Scientist: A lone tryptophan sits among aspartates in a loop of our target, a glycosyltransferase family 2 protein from Priestia megaterium.

The target sequence: MPTLSVMISNFNMEKFMQAAIHSCVTQSVPFDQIIIVDDGSTYSSLKLINQWGNHSNIRCFSKTNEGKAKALKYMLHFLTSDFVLELDADDWLDPDAALLIKKHLTNLPSNVSL

The starting minibinder, 67 residues long: SSEIERMAEEAADLYMKVVRVRNPGLREEKRREMREVFRKRLEKARKKGKSLERYPGLYFFAEEYLN

The two are predicted to dock like this:
Amino acid sequence: MPTLSVMISNFNMEKFMQAAIHSCVTQSVPFDQIIIVDDGSTYSSLKLINQWGNHSNIRCFSKTNEGKAKALKYMLHFLTSDFVLELDADDWLDPDAALLIKKHLTNLPSNVSL
Amino acid sequence: SSEIERMAEEAADLYMKVVRVRNPGLREEKRREMREVFRKRLEKARKKGKSLERYPGLYFFAEEYLN
């Protein structure tokens, strides 16, 4: 299957962010990498995000004081996948999301060109 | 002309299948927003000469993110 990361951008959505992250880590087929980008959240949101940093496939970045473009450039140096799904921090995924997307990625040439 | 619009529609349908929106009353608005995001990505990829077979707008190659 193709490699797929999910990127969660947190901006003033700390009260919903835990559900978004949880939906990413509990997938039936795991994402190859989970990237959490914090862009000016409160102390409590940073503490919550750092708890997830103990997972080997989760990377946490802060774009506070650096701007979005610099944070994203930094994040790209750590990206280990061919494809990235963007997820808003106030949305969350169905349990089979990564599986469905990876199947879609695998079958695109068959479904489109032929 | 409408190939990109069809692909963006399909990408939005897939996105809404795998994503739950915080406010269910806003699902159609979210779908329309994501379709436009995907359409713009597909247009940008076509202008750069990328093959759209593996680039449905829902996601991107990592190196393309900053371009």

Where do they meet?

Colleague: Around that tryptophan, W92, along the target's strand from F83 to L87, and against its helix bearing L100 and H104. The structures are modelled, so every effect on binding is a prediction too.

Scientist: Would Y55G strengthen the binder's grip?

Colleague: Yes, it is predicted to. The loop tyrosine only grazes target L108, and glycine makes no lasting contact, so the interface doesn't explain the gain. This becomes the parent, the best design so far and the base for further edits.

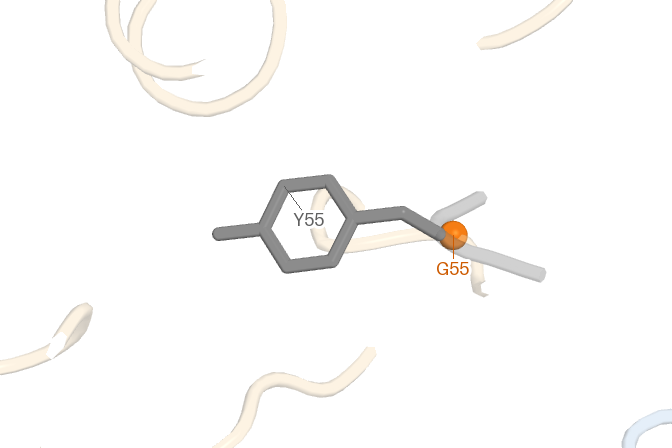
Y55G, with no target residue near enough to draw; in close-ups, old side chains are gray, new ones orange and target residues blue. Here and below, any dashes link polar atoms that lie close in one sampled model; the text follows the consensus of the predictions, so the two can differ.

Scientist: Does L14H+K17L damage the interface?

Colleague: Yes, predicted binding suffers. In the binder's first helix, L14 rests against target H104, which histidine only brushes. Leucine at 17 loses lysine's faint contact with target D94 and L100, and the binder shifts. Position 14 may prefer a nonpolar side chain, but the edits aren't separated.

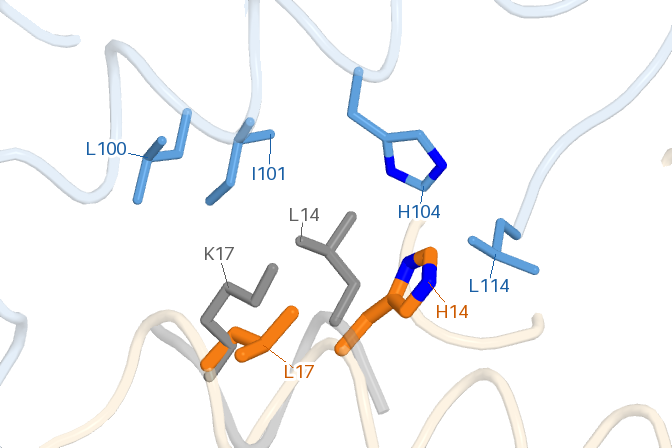
L14H+K17L beside target L100, I101, H104 and L114.

Scientist: Does Y15N+R20F outperform the parent?

Colleague: No, it is predicted to do far worse, with no reliable placement on the target. The parent's Y15, in the first helix, lies against target L85 and hydrogen-bonds to the E86 backbone. Its loop residue R20 lies along target W92 and forms a salt bridge with D94. Asparagine is much smaller than tyrosine and phenylalanine is uncharged, so either could be responsible.

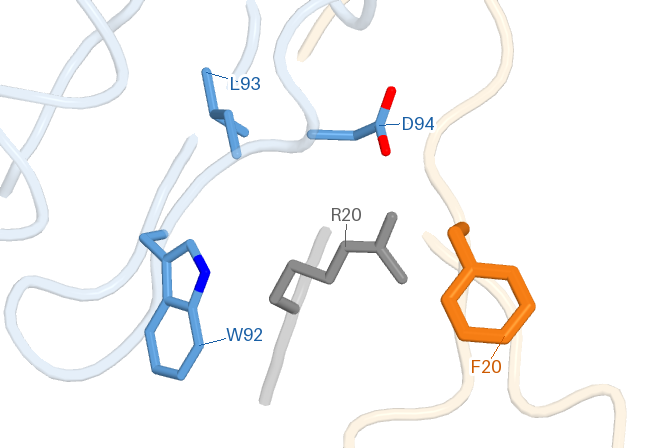
R20F laid onto the parent's pose, near target W92, L93 and D94.

Scientist: Does F60V+F61N make the association less stable?

Colleague: No, computed stability is about the same. In the third helix, F60 contacts target V84 and E86, with a backbone hydrogen bond to V84, while valine merely skims that strand. Either residue at 61 just grazes target D82. The contacts don't explain why the loss costs so little. The parent stays.

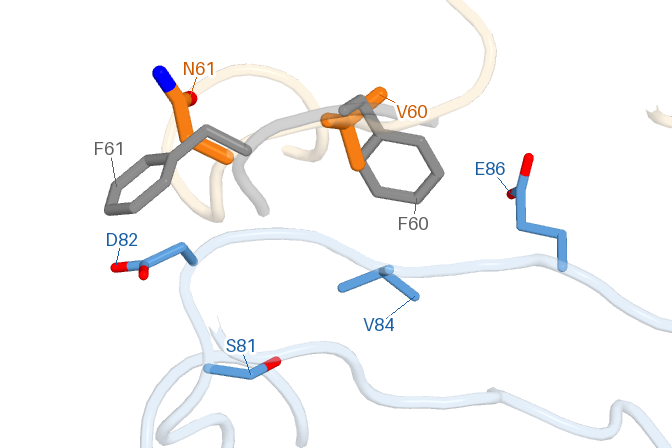
F60V+F61N near target S81, D82, V84 and E86.

Scientist: Predict the outcome of F60V+E63P.

Colleague: Complex formation is predicted to be favoured. Loop residue E63 has no stable partner, whereas proline nestles against target L79 and D82. V60 only brushes target V84, but the binder shifts and F61 takes over the backbone hydrogen bond. Proline may stiffen the loop and remove a negative charge near D82, though it isn't tested alone. Both edits carry forward.

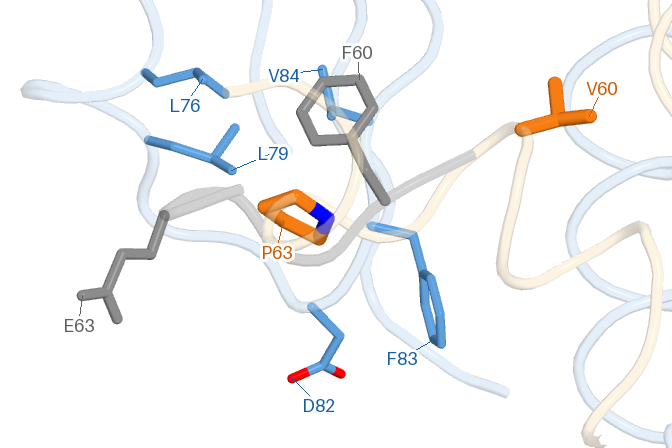
F60V+E63P, with the old binder laid onto the new pose, near target L76, L79, D82, F83 and V84.

Scientist: Would R6Y tighten the grip?

Colleague: No, modelled binding stays roughly where it was. Neither side chain at this first-helix position holds a contact with the target, and the parent stays.

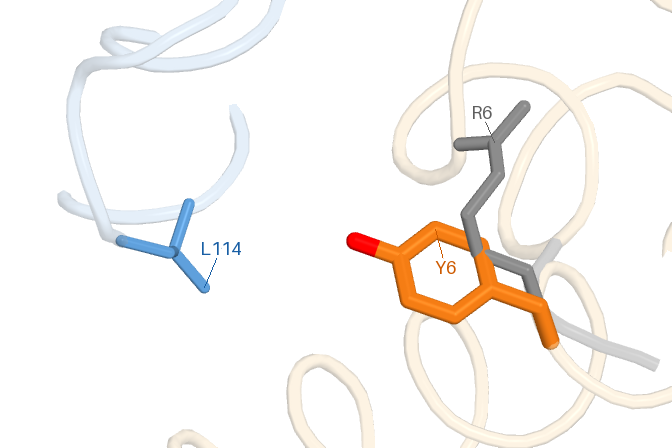
R6Y with target L114.

Scientist: Can you tell me whether P56V+G57A harms the interface?

Colleague: It is predicted to benefit binding instead. In the third helix, valine loses proline's light touch on target H104. Alanine trades glycine's backbone hydrogen bond to H104 for a snug contact with H104 and L105. The binder's L14 and K17 also settle against target L100. Alanine's methyl may fill a small gap and steady the helix, but the pair shares the credit. This is the new parent.

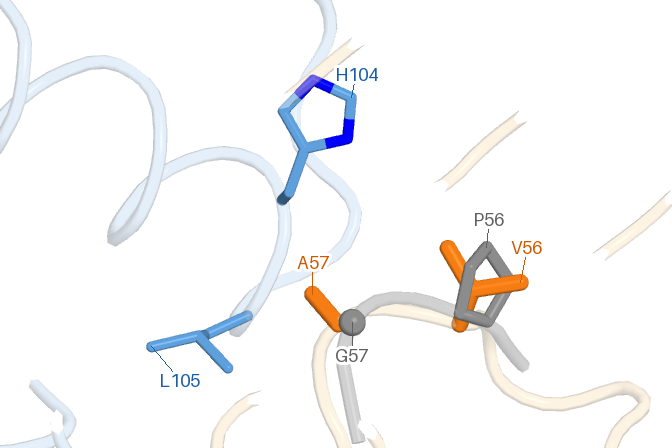
P56V+G57A beside target H104 and L105.

Scientist: Does F61L+L66F bind better than the parent?

Colleague: No, it is predicted to be far worse. By now F61 sits among target F83, V84, L85 and I101, and leucine keeps only V84. In the binder's final loop, L66 meets target L76, V84 and E86, and phenylalanine loses E86. The pose moves too. Both replacements are hydrophobic, which suggests that shape matters at one or both sites.

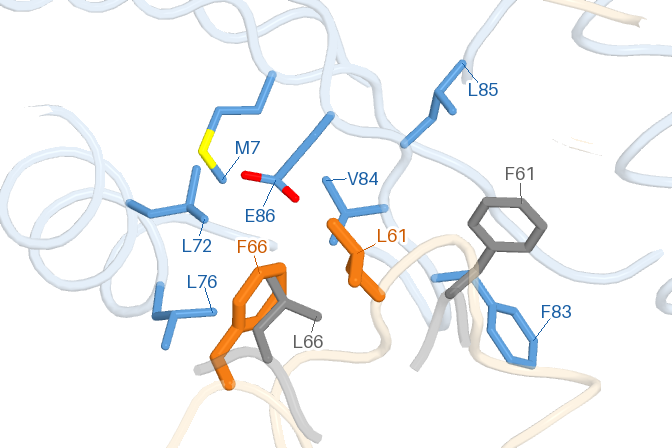
F61L+L66F among target M7, L72, L76, F83, V84, L85 and E86.

Scientist: Does R41Y+A57N destabilize the association?

Colleague: Yes, severely, in the prediction. Tyrosine loses the salt bridge from R41, in the second helix, to target E86. Asparagine leaves alanine's place against target H104 and L105 for L108, and the shifted F61 loses target F83 and V84. Lost charge, crowding at 57, or both could be the cause.

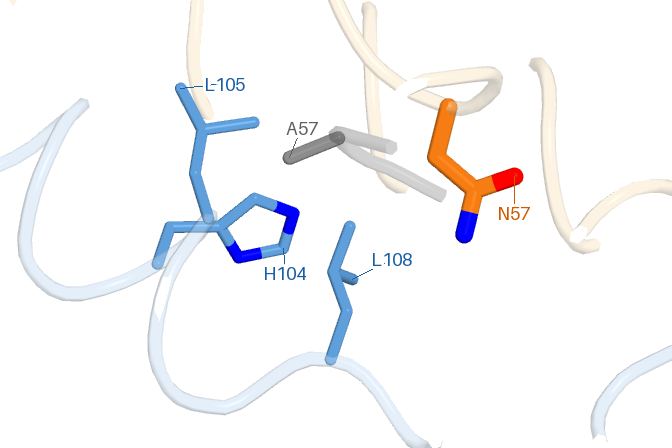
A57N near target H104, L105 and L108.

Scientist: What do you predict for F61Y?

Colleague: Complex formation is predicted to be disfavoured. Tyrosine keeps phenylalanine's contacts, yet the binder's L14 and K17 leave target L100, and its R22 loses a salt bridge to target D90. The added hydroxyl may sit poorly in these nonpolar surroundings.

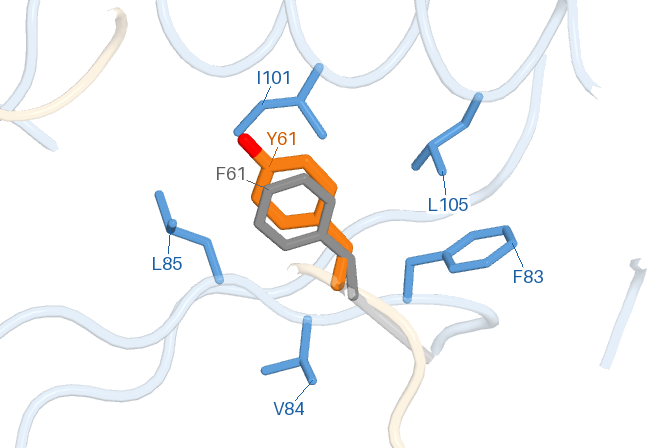
F61Y among target F83, V84, L85, I101 and L105.

Scientist: Would R20Y strengthen the hold on the target?

Colleague: No, it weakens the predicted grip. Tyrosine keeps the backbone hydrogen bond to target W92 and adds contact with L93, but the salt bridge to D94 becomes a hydrogen bond. I infer that charge is worth more here than extra surface.

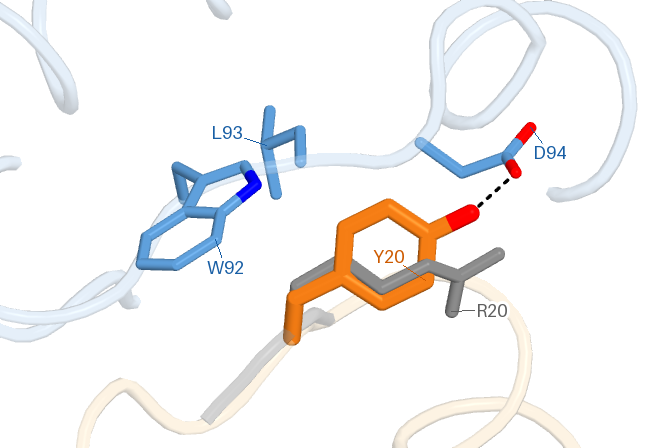
R20Y beside target W92, L93 and D94.

Scientist: Is L66H damaging to the interface?

Colleague: Yes, predicted binding suffers badly. Leucine lies against target L76, V84 and E86, while histidine holds none of them. A polar ring probably suits this largely greasy patch poorly.

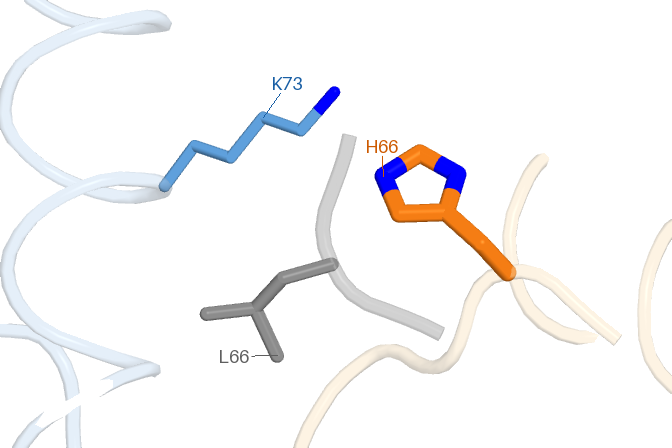
L66H, with the old binder laid onto the new pose, near target K73.

Scientist: Does R41M+L58F outperform the parent?

Colleague: No, it falls far behind in the prediction. Methionine cannot form the salt bridge with target E86. In the third helix, L58 leans on target F83, but phenylalanine goes to H104 as the pose shifts, and the binder's A57 loses H104 and L105. Both replacements of R41 accompany large losses, though neither comes alone.

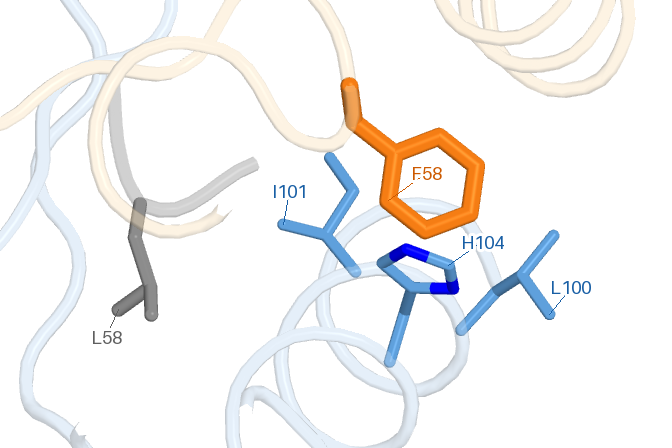
L58F, with the old binder laid onto the new pose, near target L100, I101 and H104.

Scientist: Does R22E make the complex less stable?

Colleague: Yes, computed stability drops sharply. This loop arginine lies against target F16 and W92, pairs with D90 and makes a backbone hydrogen bond to D91. Glutamate keeps only a glancing contact with W92, and is probably repelled by those aspartates.

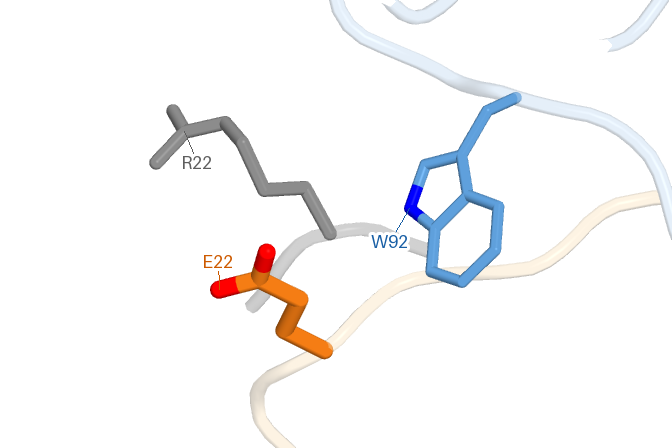
R22E, with the old binder laid onto the new pose, beside target W92.

Scientist: Predict the outcome of K17R+P63A.

Colleague: Complex formation is predicted to be strongly disfavoured. Arginine gives up lysine's contact with target L100 and only grazes D94. Alanine gains a backbone hydrogen bond to target D82 but loses proline's fit against L79 and D82. That agrees with proline being useful, without isolating it.

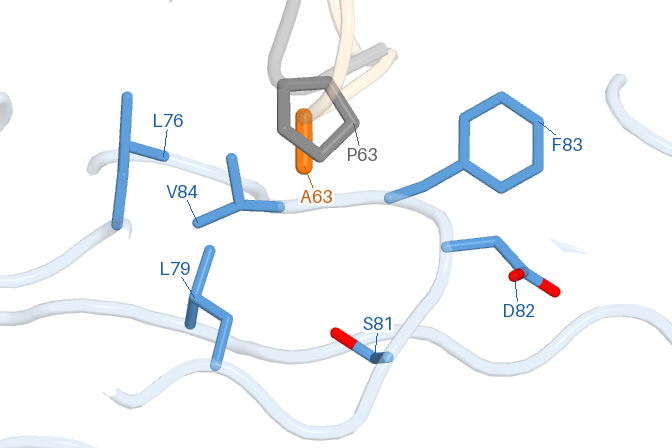
P63A near target L76, L79, S81, D82, F83 and V84.

Scientist: Would L14P+R54A improve the grip?

Colleague: No, the modelled grip is far weaker. Proline loses leucine's contacts with target L100 and H104, and may distort the first helix. Loop position 54 is marginal either way, brushing target N107 before and F83 after. I suspect the proline, but the edits come together.

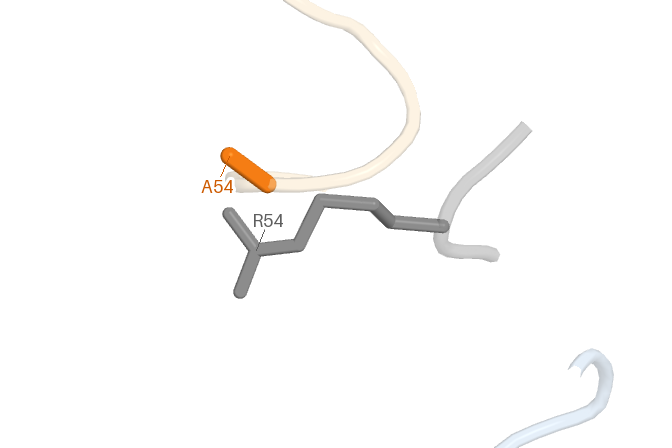
R54A, with the old binder laid onto the new pose and no target residue near enough to draw.

Scientist: Does R22K+F61K hurt the interface?

Colleague: Yes, predicted binding suffers greatly. Lysine at 22 still reaches target F16 and D90 but loses W92 and the salt bridge. Lysine at 61 abandons the hydrophobic cluster and only skims target D82 and F83, and the binder shifts. Either loss could matter.

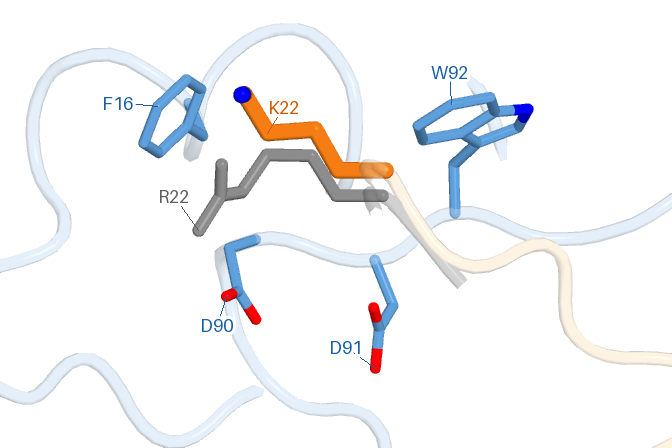
R22K among target F16, D90, D91 and W92.

Scientist: Does L58P+P63E beat the parent?

Colleague: No, it is predicted to underperform by a wide margin. Proline at 58 loses target F83 and only brushes V84, while glutamate at 63 loses L79 and D82. The pose moves, and the binder's F61 loses its backbone bond to target V84. A disrupted helix, an acid near D82, or both may be to blame.

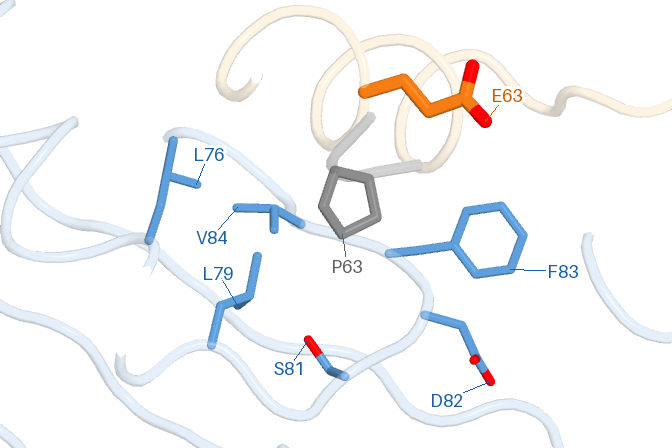
P63E near target L76, L79, S81, D82, F83 and V84.

Scientist: Which design is best overall?

Colleague: The one carrying Y55G+P56V+G57A+F60V+E63P. It is predicted to bind far better than the start, with a confidently modelled interface.

Its sequence: SSEIERMAEEAADLYMKVVRVRNPGLREEKRREMREVFRKRLEKARKKGKSLERGVALYVFAPEYLN

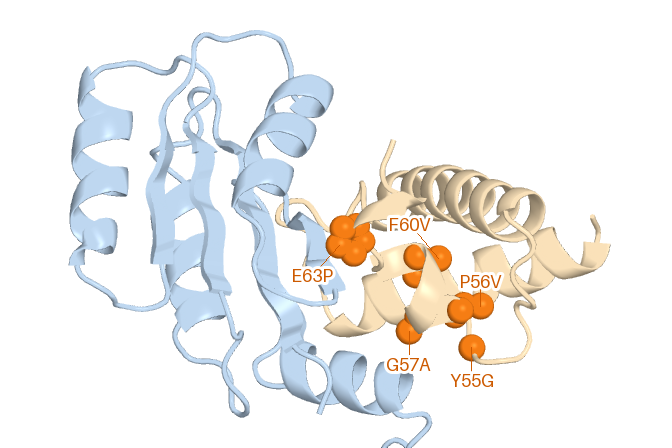
The final complex, with the target pale blue, the binder pale orange and side chains that differ from the start as orange spheres.

Scientist: So what does this target want from a binder?

Colleague: The predictions favor positive charge facing its acidic residues: arginine at binder positions 20 and 22, flanking target W92 and pairing with D94 and D90. R41 pairs with target E86 and K30 with D88 and D91, though R41 is never changed alone and K30 is untested.

They also favor well-fitted nonpolar side chains: phenylalanine at 61 against target F83, V84, L85 and I101 in the final pose, and leucine at 66 against L76 and V84. Paired edits give less direct support for the binder's L14, A57 and L58 along the target's helix and F83, its Y15 against L85, and its P63 against L79. The binder's V18 and V19 add untested contacts with the target's A97 and L87 regions.

The predictions argue against an acid at 22, losing the charge at 20, a hydroxyl on the ring at 61 and histidine at 66. More tentatively, they disfavor larger residues at 57 or 58 and proline at 14 or 58.